User: My target is an ArsC family transcriptional regulator, and my binder is a nanobody. What is the site like?

Target sequence: MRDIKRENPTEEELQAWHKKSGLPLKCFFNTSGQQYKELNLSKKLPSMSEDEQFALLASSGMLVRRPILTGEDFVLVGF

Starting nanobody: QVQLQESGGGLVQAGGSLRLSCAASGRSISTDLMGWFRQAPGKEREFVAAVNGSGTRTYYADSVKGRFTISRDNAKNTVFLQMNSLKPEDTAVYYCAGVTVDLSYDTDGLDSYWGKGTQVTVSS

Co-folded model of the target and the binder:
């Protein structure tokens, strides 16, 4: 399990996790977090491309929903 | 709105088996990702196992692979953890948890909920 509080995930890591999880990209956002609310992302995300969303998530680990549970064949998010 | 009630914990000797149950109420959990976590004294809560809504995909922590089996019975709104070949290091409070995916832009994409836990103690 990667400690995303210490090190932000890279865009490449997020893209791989998203593909492996099979979940919509919005599920990777920490929607209850302070930064999500301060940036008004609930209103901005619907108009953002996936590339923009990956870049946004990689810009701050506080925006990333955790834990991200990774295994050889799986990525689980939401617990 | 979902309430989870774990049962089946207790004291067992090393090498023994226990079966945990997690009964859900409030609504059907048949589409939710369900899982088990555990927390030993002085340690962080750790992932044990998960199962998708249909029961066709299961996921395990390396430490329990081959010994534990997660399953679900959607008709009974219940999740199970069969624990075999138990070791003293499996001693912990075991929590059932679930994740609901909400695809609406108006709400969070995921919502998680947790049981109160059941104690498993494995003696040497």
């Amino acid at each position: 399990m990667r400690d995303i509080k210490r090190e932000n995930p890279t865009e490449e890591e997020l893209q791989a996790w998203h593909k492996k999880s099979g979940l919509p990209l919005k599920c990777f956002f920490n929607t209850s977090g302070q930064q999500y609310k301060e940036l008004n992302l609930s209103k901005k995300l619907p108009s953002m491309s996936e590339d923009e969303q990956f870049a946004l998530l990689a810009s701050s680990g506080m925006l990333v929903r955790r834990p991200i549970l990774t295994g050889e064949d799986f990525v689980l998010v939401g617990f | 709105q979902v309430q989870l009630q774990e049962s089946g914990g207790g004291l067992v000797q090393a090498g023994g088996s226990l079966r945990l149950s997690c009964a859900a109420s409030g609504r059907s959990i048949s589409t939710d990702l369900m899982g088990w976590f555990r927390q030993a004294p002085g340690k962080e809560r750790e992932f044990v196992a998960a199962v998708n809504g249909s029961g066709t995909r299961t996921y395990y922590a390396d430490s329990v692979k081959g010994r534990f089996t997660i399953s679900r019975d959607n008709a009974k709104n219940t999740v199970f953890l069969q624990m075999n070949s138990l070791k003293p290091e499996d001693t912990a409070v075991y929590y059932c948890a679930g994740v609901t995916v909400d695809l609406s832009y108006d709400t969070d994409g995921l919502d998680s909920y947790w049981g109160k836990g059941t104690q498993v103690t494995v003696s040497s």

Expert: The site combines a hydrophobic patch, including the target's Phe74, Leu76 and Phe79, with a more polar stretch of helices and loops around Lys26, Ser32 and Arg65. Numbering is sequential along each chain, with no antibody scheme. All structures and binding effects here are computed predictions, and none is measured.

User: What does Y59W do?

Expert: This replacement is predicted to be damaging. In CDR2, tryptophan rests against the target's Phe74 and Leu76 as tyrosine does, but binder Leu33 loses touch with Leu76, perhaps because of the added bulk. The starting design remains the template, the best so far, on which each round builds.

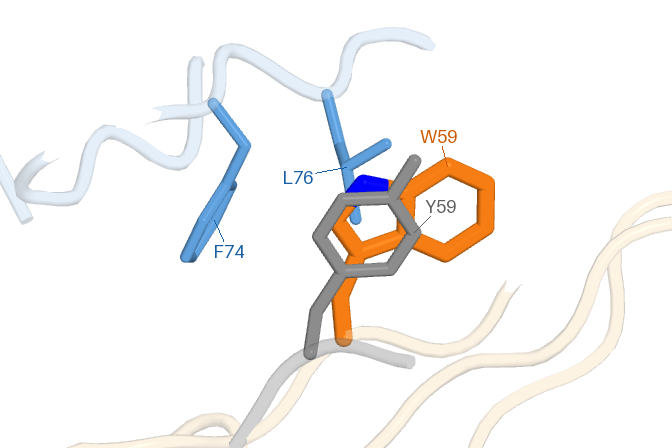
Y59W is shown with the old side chain in gray, the new one in orange, and target Phe74 and Leu76 in blue. Here and below, any dashes link polar atoms that lie close in one sampled model; the text follows the consensus of the predictions, so the two can differ.

User: How about L33I, in CDR1?

Expert: It gives a better predicted binder and becomes the template. Leucine touches the target's Leu76 and Phe79, isoleucine only Phe79. Binder Leu110 also loses its contact with target Cys27 and its backbone hydrogen bond to target Arg65. These losses do not explain the improvement.

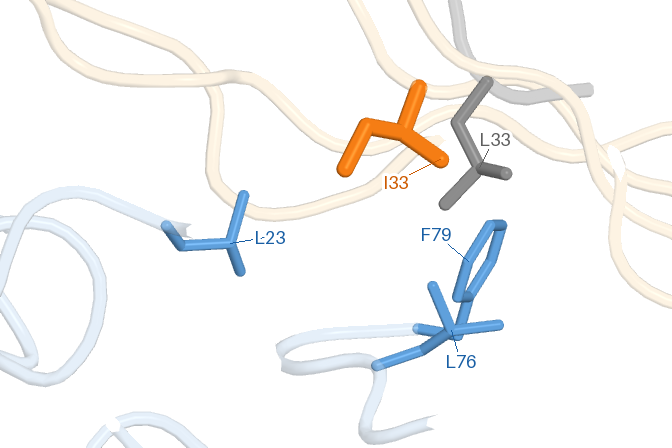
L33I is shown beside target Leu23, Leu76 and Phe79.

User: What happens with Y59V?

Expert: By the model, this variant is far less likely to bind. Tyr59 covers the target's Phe74 and Leu76, whereas with valine the nanobody cannot be placed reliably. Valine may be too short to span that surface.

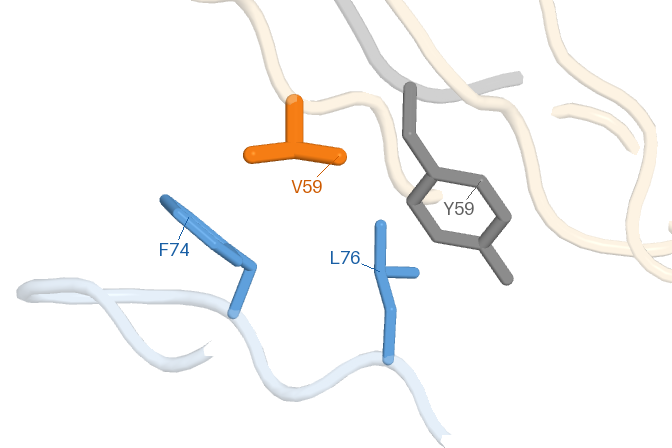
Y59V appears with target Phe74 and Leu76.

User: And Y105N, in CDR3?

Expert: That makes a poorer predicted binder. Tyr105 nestles among the target's Lys26, Ser42, Leu45 and Pro46, with a backbone hydrogen bond to Tyr36. Asparagine only grazes Lys26 and the nanobody shifts, suggesting that the ring helps seat the loop.

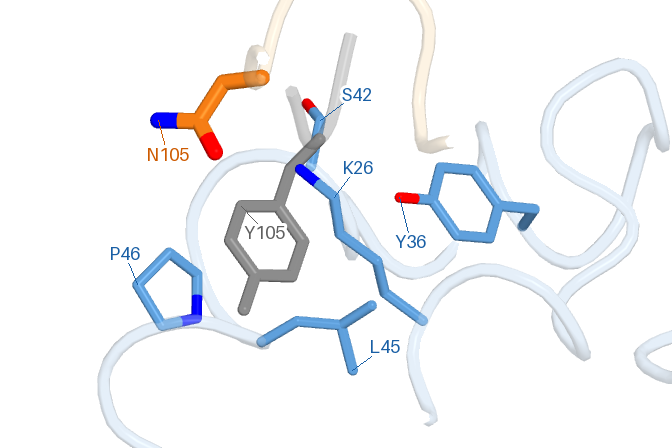
Y105N is drawn with target Lys26, Tyr36, Ser42, Leu45 and Pro46.

User: What about Y105H?

Expert: It is also predicted to be damaging. Histidine just brushes the target's Lys26 and Ser42, the pose moves, and binder Leu103 loses its backbone hydrogen bond to Lys26. A smaller, more polar ring apparently cannot stand in for tyrosine.

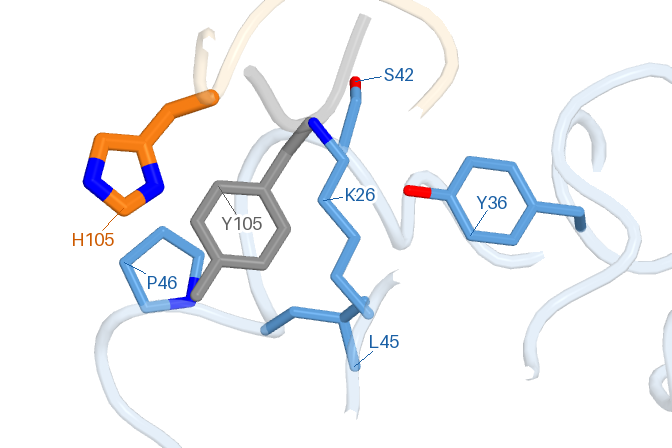
Y105H is drawn with target Lys26, Tyr36, Ser42, Leu45 and Pro46.

User: How does T100N fare?

Expert: It is predicted to be tolerated, with no clear change, so the template keeps threonine. This CDR3 residue loses a side-chain hydrogen bond to target Arg65 but retains the backbone one, so the side-chain bond seems dispensable.

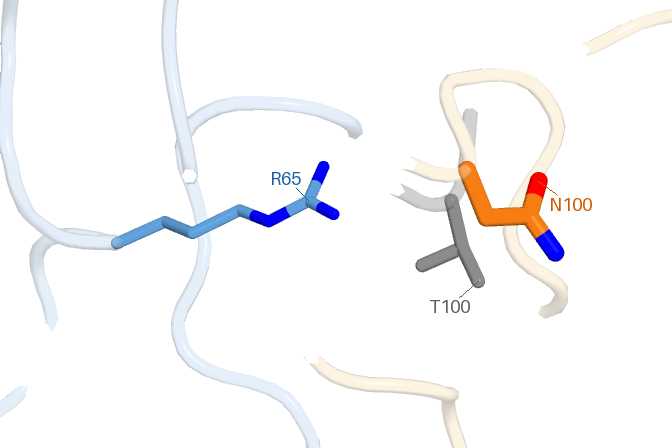
T100N is shown next to target Arg65.

User: What does Y59S do?

Expert: The result is a much poorer predicted binder. Serine still meets target Phe74 but loses Leu76, which binder Ala50 now touches, and binder Val99 leaves target Gly78. Keeping a hydroxyl without the ring appears insufficient on this hydrophobic surface.

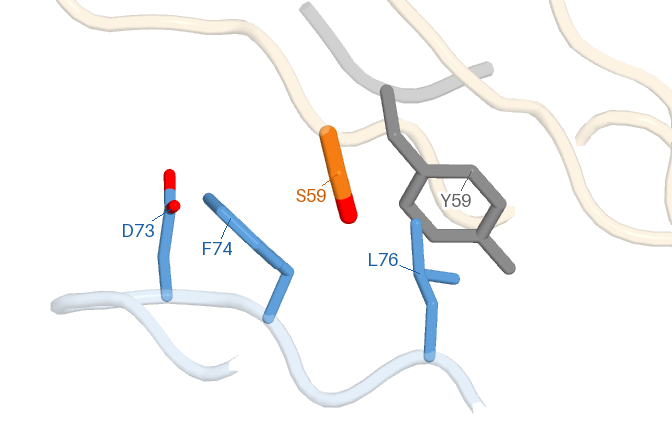
Y59S appears with target Asp73, Phe74 and Leu76.

User: And V101F, in CDR3?

Expert: The model makes this one less likely to bind. Valine touches target Cys27, and phenylalanine reaches Leu23 as well. The extra contact does not explain the decline, though the larger ring may fit awkwardly.

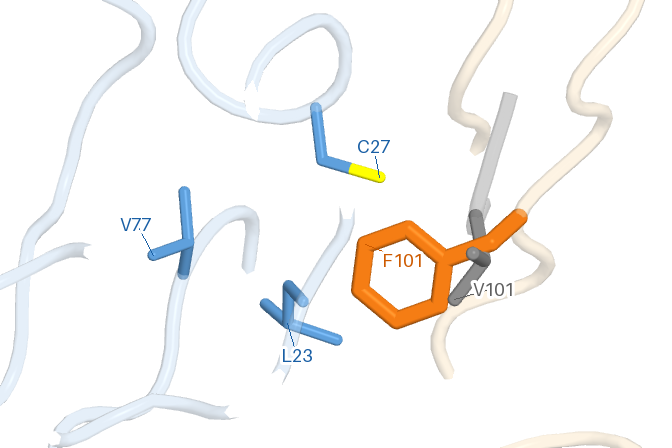
V101F is shown with target Leu23, Cys27 and Val77.

User: What comes of D111K?

Expert: This CDR3 charge reversal is predicted to be damaging. Aspartate lightly touches the target's Ser32 and Arg65, while lysine holds no lasting contact. Binder Ser104 and Leu110 gain backbone hydrogen bonds, but a positive charge near Arg65 may cost more than they return.

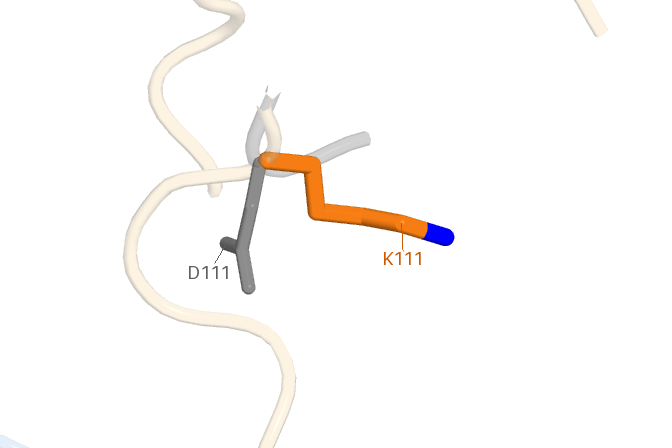
D111K is shown with the old binder laid onto the new pose and no target residue close enough to draw.

User: How about Y105R?

Expert: It is a poorer predicted binder than the template. Of tyrosine's contacts, arginine keeps only a faint one with target Lys26. In the altered pose, binder Asp108 gains a salt bridge to target Arg65, while binder Leu103 loses its backbone bond to Lys26. Length alone does not seem to replace the ring.

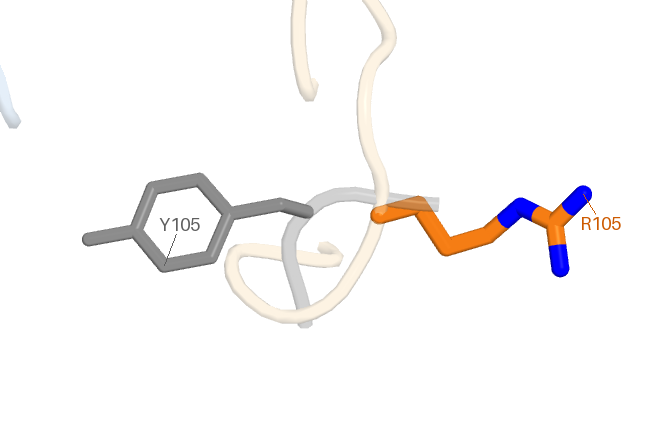
Y105R is shown with the old binder overlaid on the new pose and no target residue within drawing range.

User: And Y105K?

Expert: Binding is again less likely, by the model. Lysine merely skims target Lys26, tyrosine's other contacts vanish, and the nanobody repositions. A flexible, positive side chain probably suits this spot beside another lysine poorly.

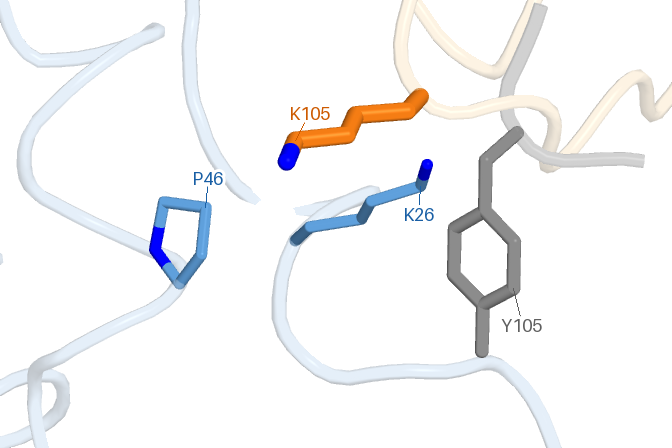
Y105K appears with target Lys26 and Pro46, the old binder laid onto the new pose.

User: What does I33T do?

Expert: Predicted binding is about unchanged, and the template keeps Ile33. Threonine preserves the contact with target Phe79, although binder Phe47 loses target Leu69. Threonine and isoleucine both branch at the beta carbon, unlike leucine, so shape may matter more here than hydrophobicity.

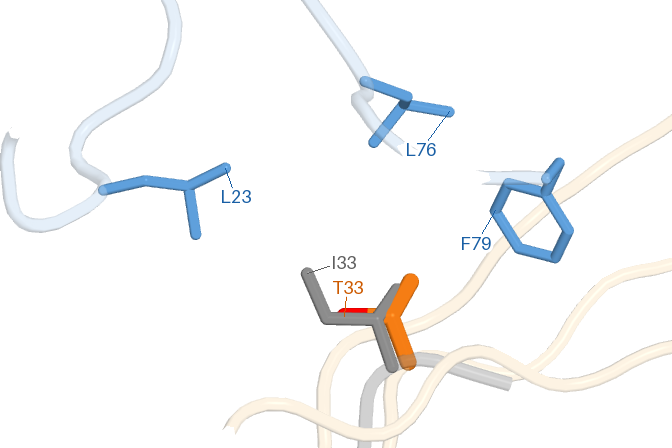
I33T is shown beside target Leu23, Leu76 and Phe79.

User: What about G98D, at the base of CDR3?

Expert: It is predicted to be severely damaging. Glycine lies just within reach of target Phe79, and with aspartate no dependable pose emerges. A charged side chain may crowd that ring's hydrophobic surroundings.

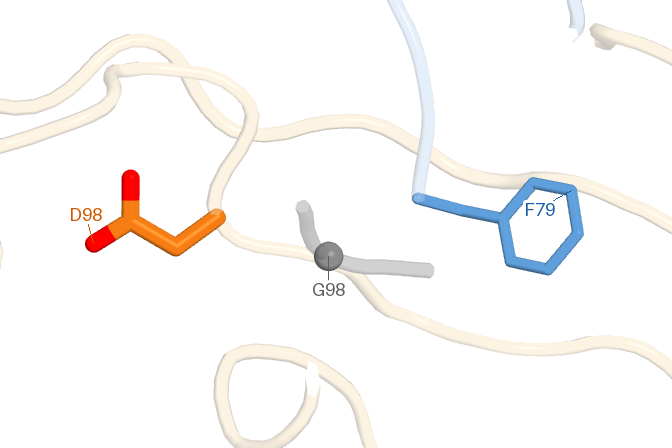
G98D is drawn with target Phe79.

User: And G98K?

Expert: This too is a far poorer predicted binder, with no trustworthy pose. Since both charges do harm where glycine skirts target Phe79, the likely cause is lack of room or the cost of burying a charge.

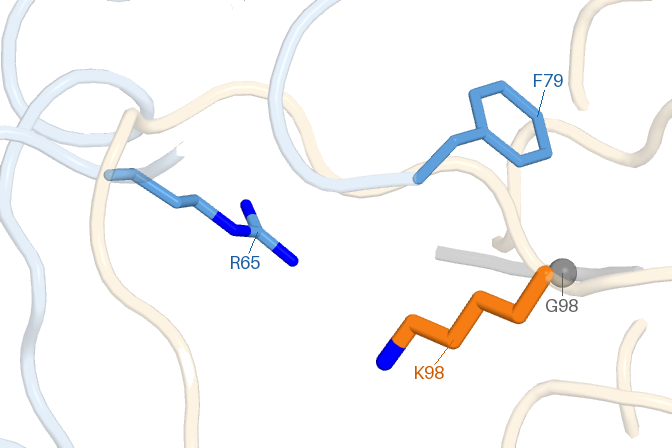
G98K appears with target Arg65 and Phe79, the variant laid onto the earlier design's pose.

User: How does G109D fare?

Expert: This CDR3 replacement is predicted to be strongly advantageous, and it joins L33I in the template. Glycine has no stable target contact, and aspartate only brushes target Ser32. Elsewhere, binder Phe47 trades target Leu69 for Met1, binder Arg57 gains a hydrogen bond to the backbone of target Ser21, and binder Asp62 approaches the like-charged target Glu72. These mixed changes do not clearly explain so large a gain. Aspartate may restrain the loop in a useful shape.

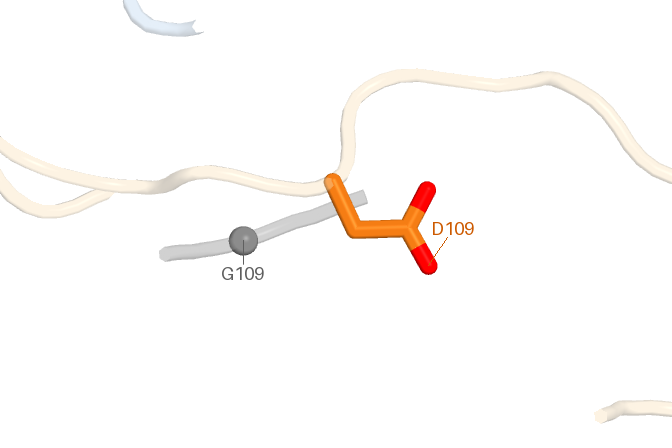
G109D is shown with no target residue close enough to draw.

User: What does I33L do on this template?

Expert: Restoring leucine makes binding far less likely, by the model. Both residues touch the target's Leu76 and Phe79 here, while binder Ala50 gains Phe79 and binder Phe47 loses target Met1. The contacts say little about the size of the drop, but its direction agrees with the L33I round.

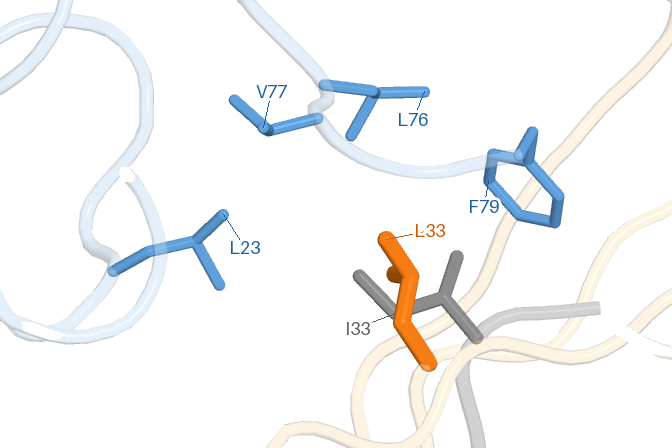
I33L is shown beside target Leu23, Leu76, Val77 and Phe79.

User: How about Y105G?

Expert: Removing the side chain is predicted to be damaging. Contacts with the target's Tyr36, Ser42, Leu45 and Pro46 disappear, leaving a slight touch on Lys26. Binder Leu103 also loses its backbone bond to Lys26, again suggesting that tyrosine steadies its neighbors.

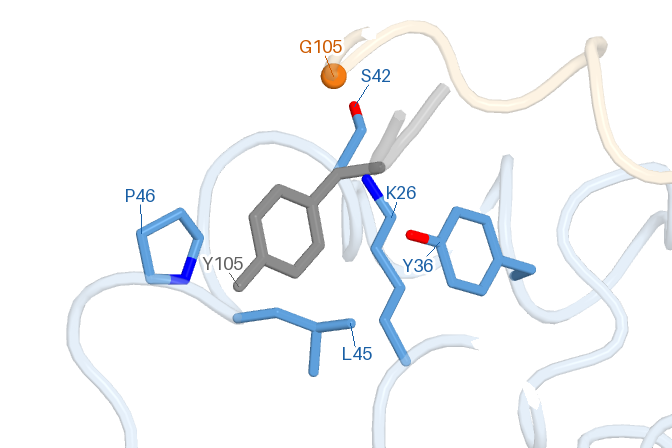
Y105G is drawn with target Lys26, Tyr36, Ser42, Leu45 and Pro46.

User: And L110P?

Expert: It yields a poorer predicted binder. In CDR3, leucine lies against the target's Asn30, Ser32 and Arg65, whereas proline scarcely reaches Arg65. Binder Asp109 gains hydrogen bonds to target Thr31, apparently too little compensation, and binder Phe47 loses target Met1.

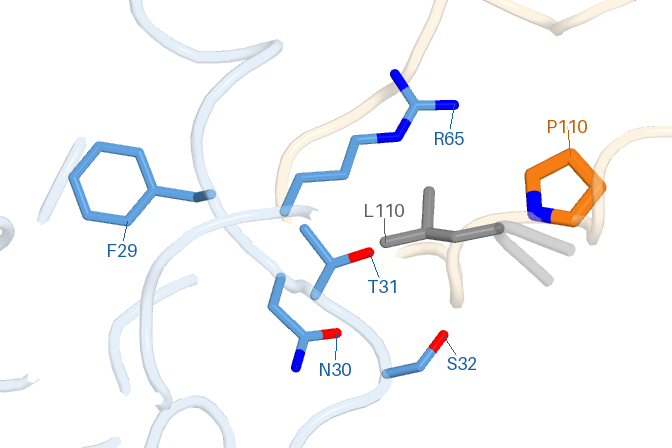
L110P appears with target Phe29, Asn30, Thr31, Ser32 and Arg65.

User: Which design is best overall?

Expert: L33I/G109D, a far better predicted binder than the start, with a confidently modelled interface.

Its sequence: QVQLQESGGGLVQAGGSLRLSCAASGRSISTDIMGWFRQAPGKEREFVAAVNGSGTRTYYADSVKGRFTISRDNAKNTVFLQMNSLKPEDTAVYYCAGVTVDLSYDTDDLDSYWGKGTQVTVSS

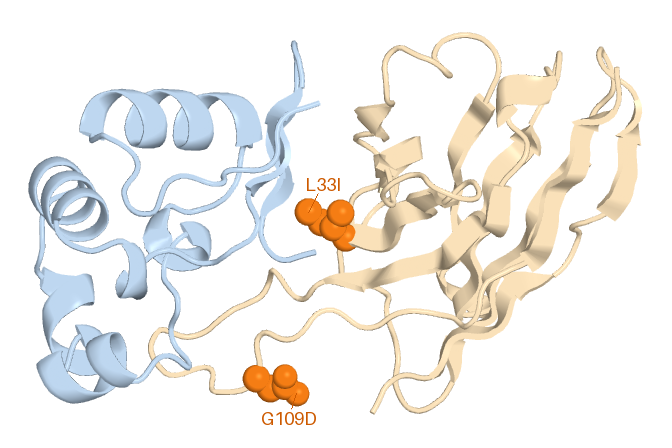
The whole final complex shows the target in pale blue, the binder in pale orange, and the L33I/G109D side chains as orange spheres.

User: What does this target want from a binder?

Expert: The predictions favor tyrosine at two binder positions: 59, against the target's Phe74 and Leu76, and 105, among its Lys26, Ser42, Leu45 and Pro46. Every replacement tried at either does worse, even another ring. Target Phe79 is enclosed by binder Ile33, Phe37, Ala97, Val99, Ser112 and Trp114. Of those, only position 33 is varied, and it seems to prefer a beta-branched side chain.

In the binder's CDR3, the predictions favor glycine at 98, valine over phenylalanine at 101, aspartate at 109 and 111, and leucine at 110, while 100 accepts threonine or asparagine. They argue most strongly against a charge at 98, a small residue at 59 and leucine at 33 alongside Asp109, and also against proline at 110 and lysine at 111.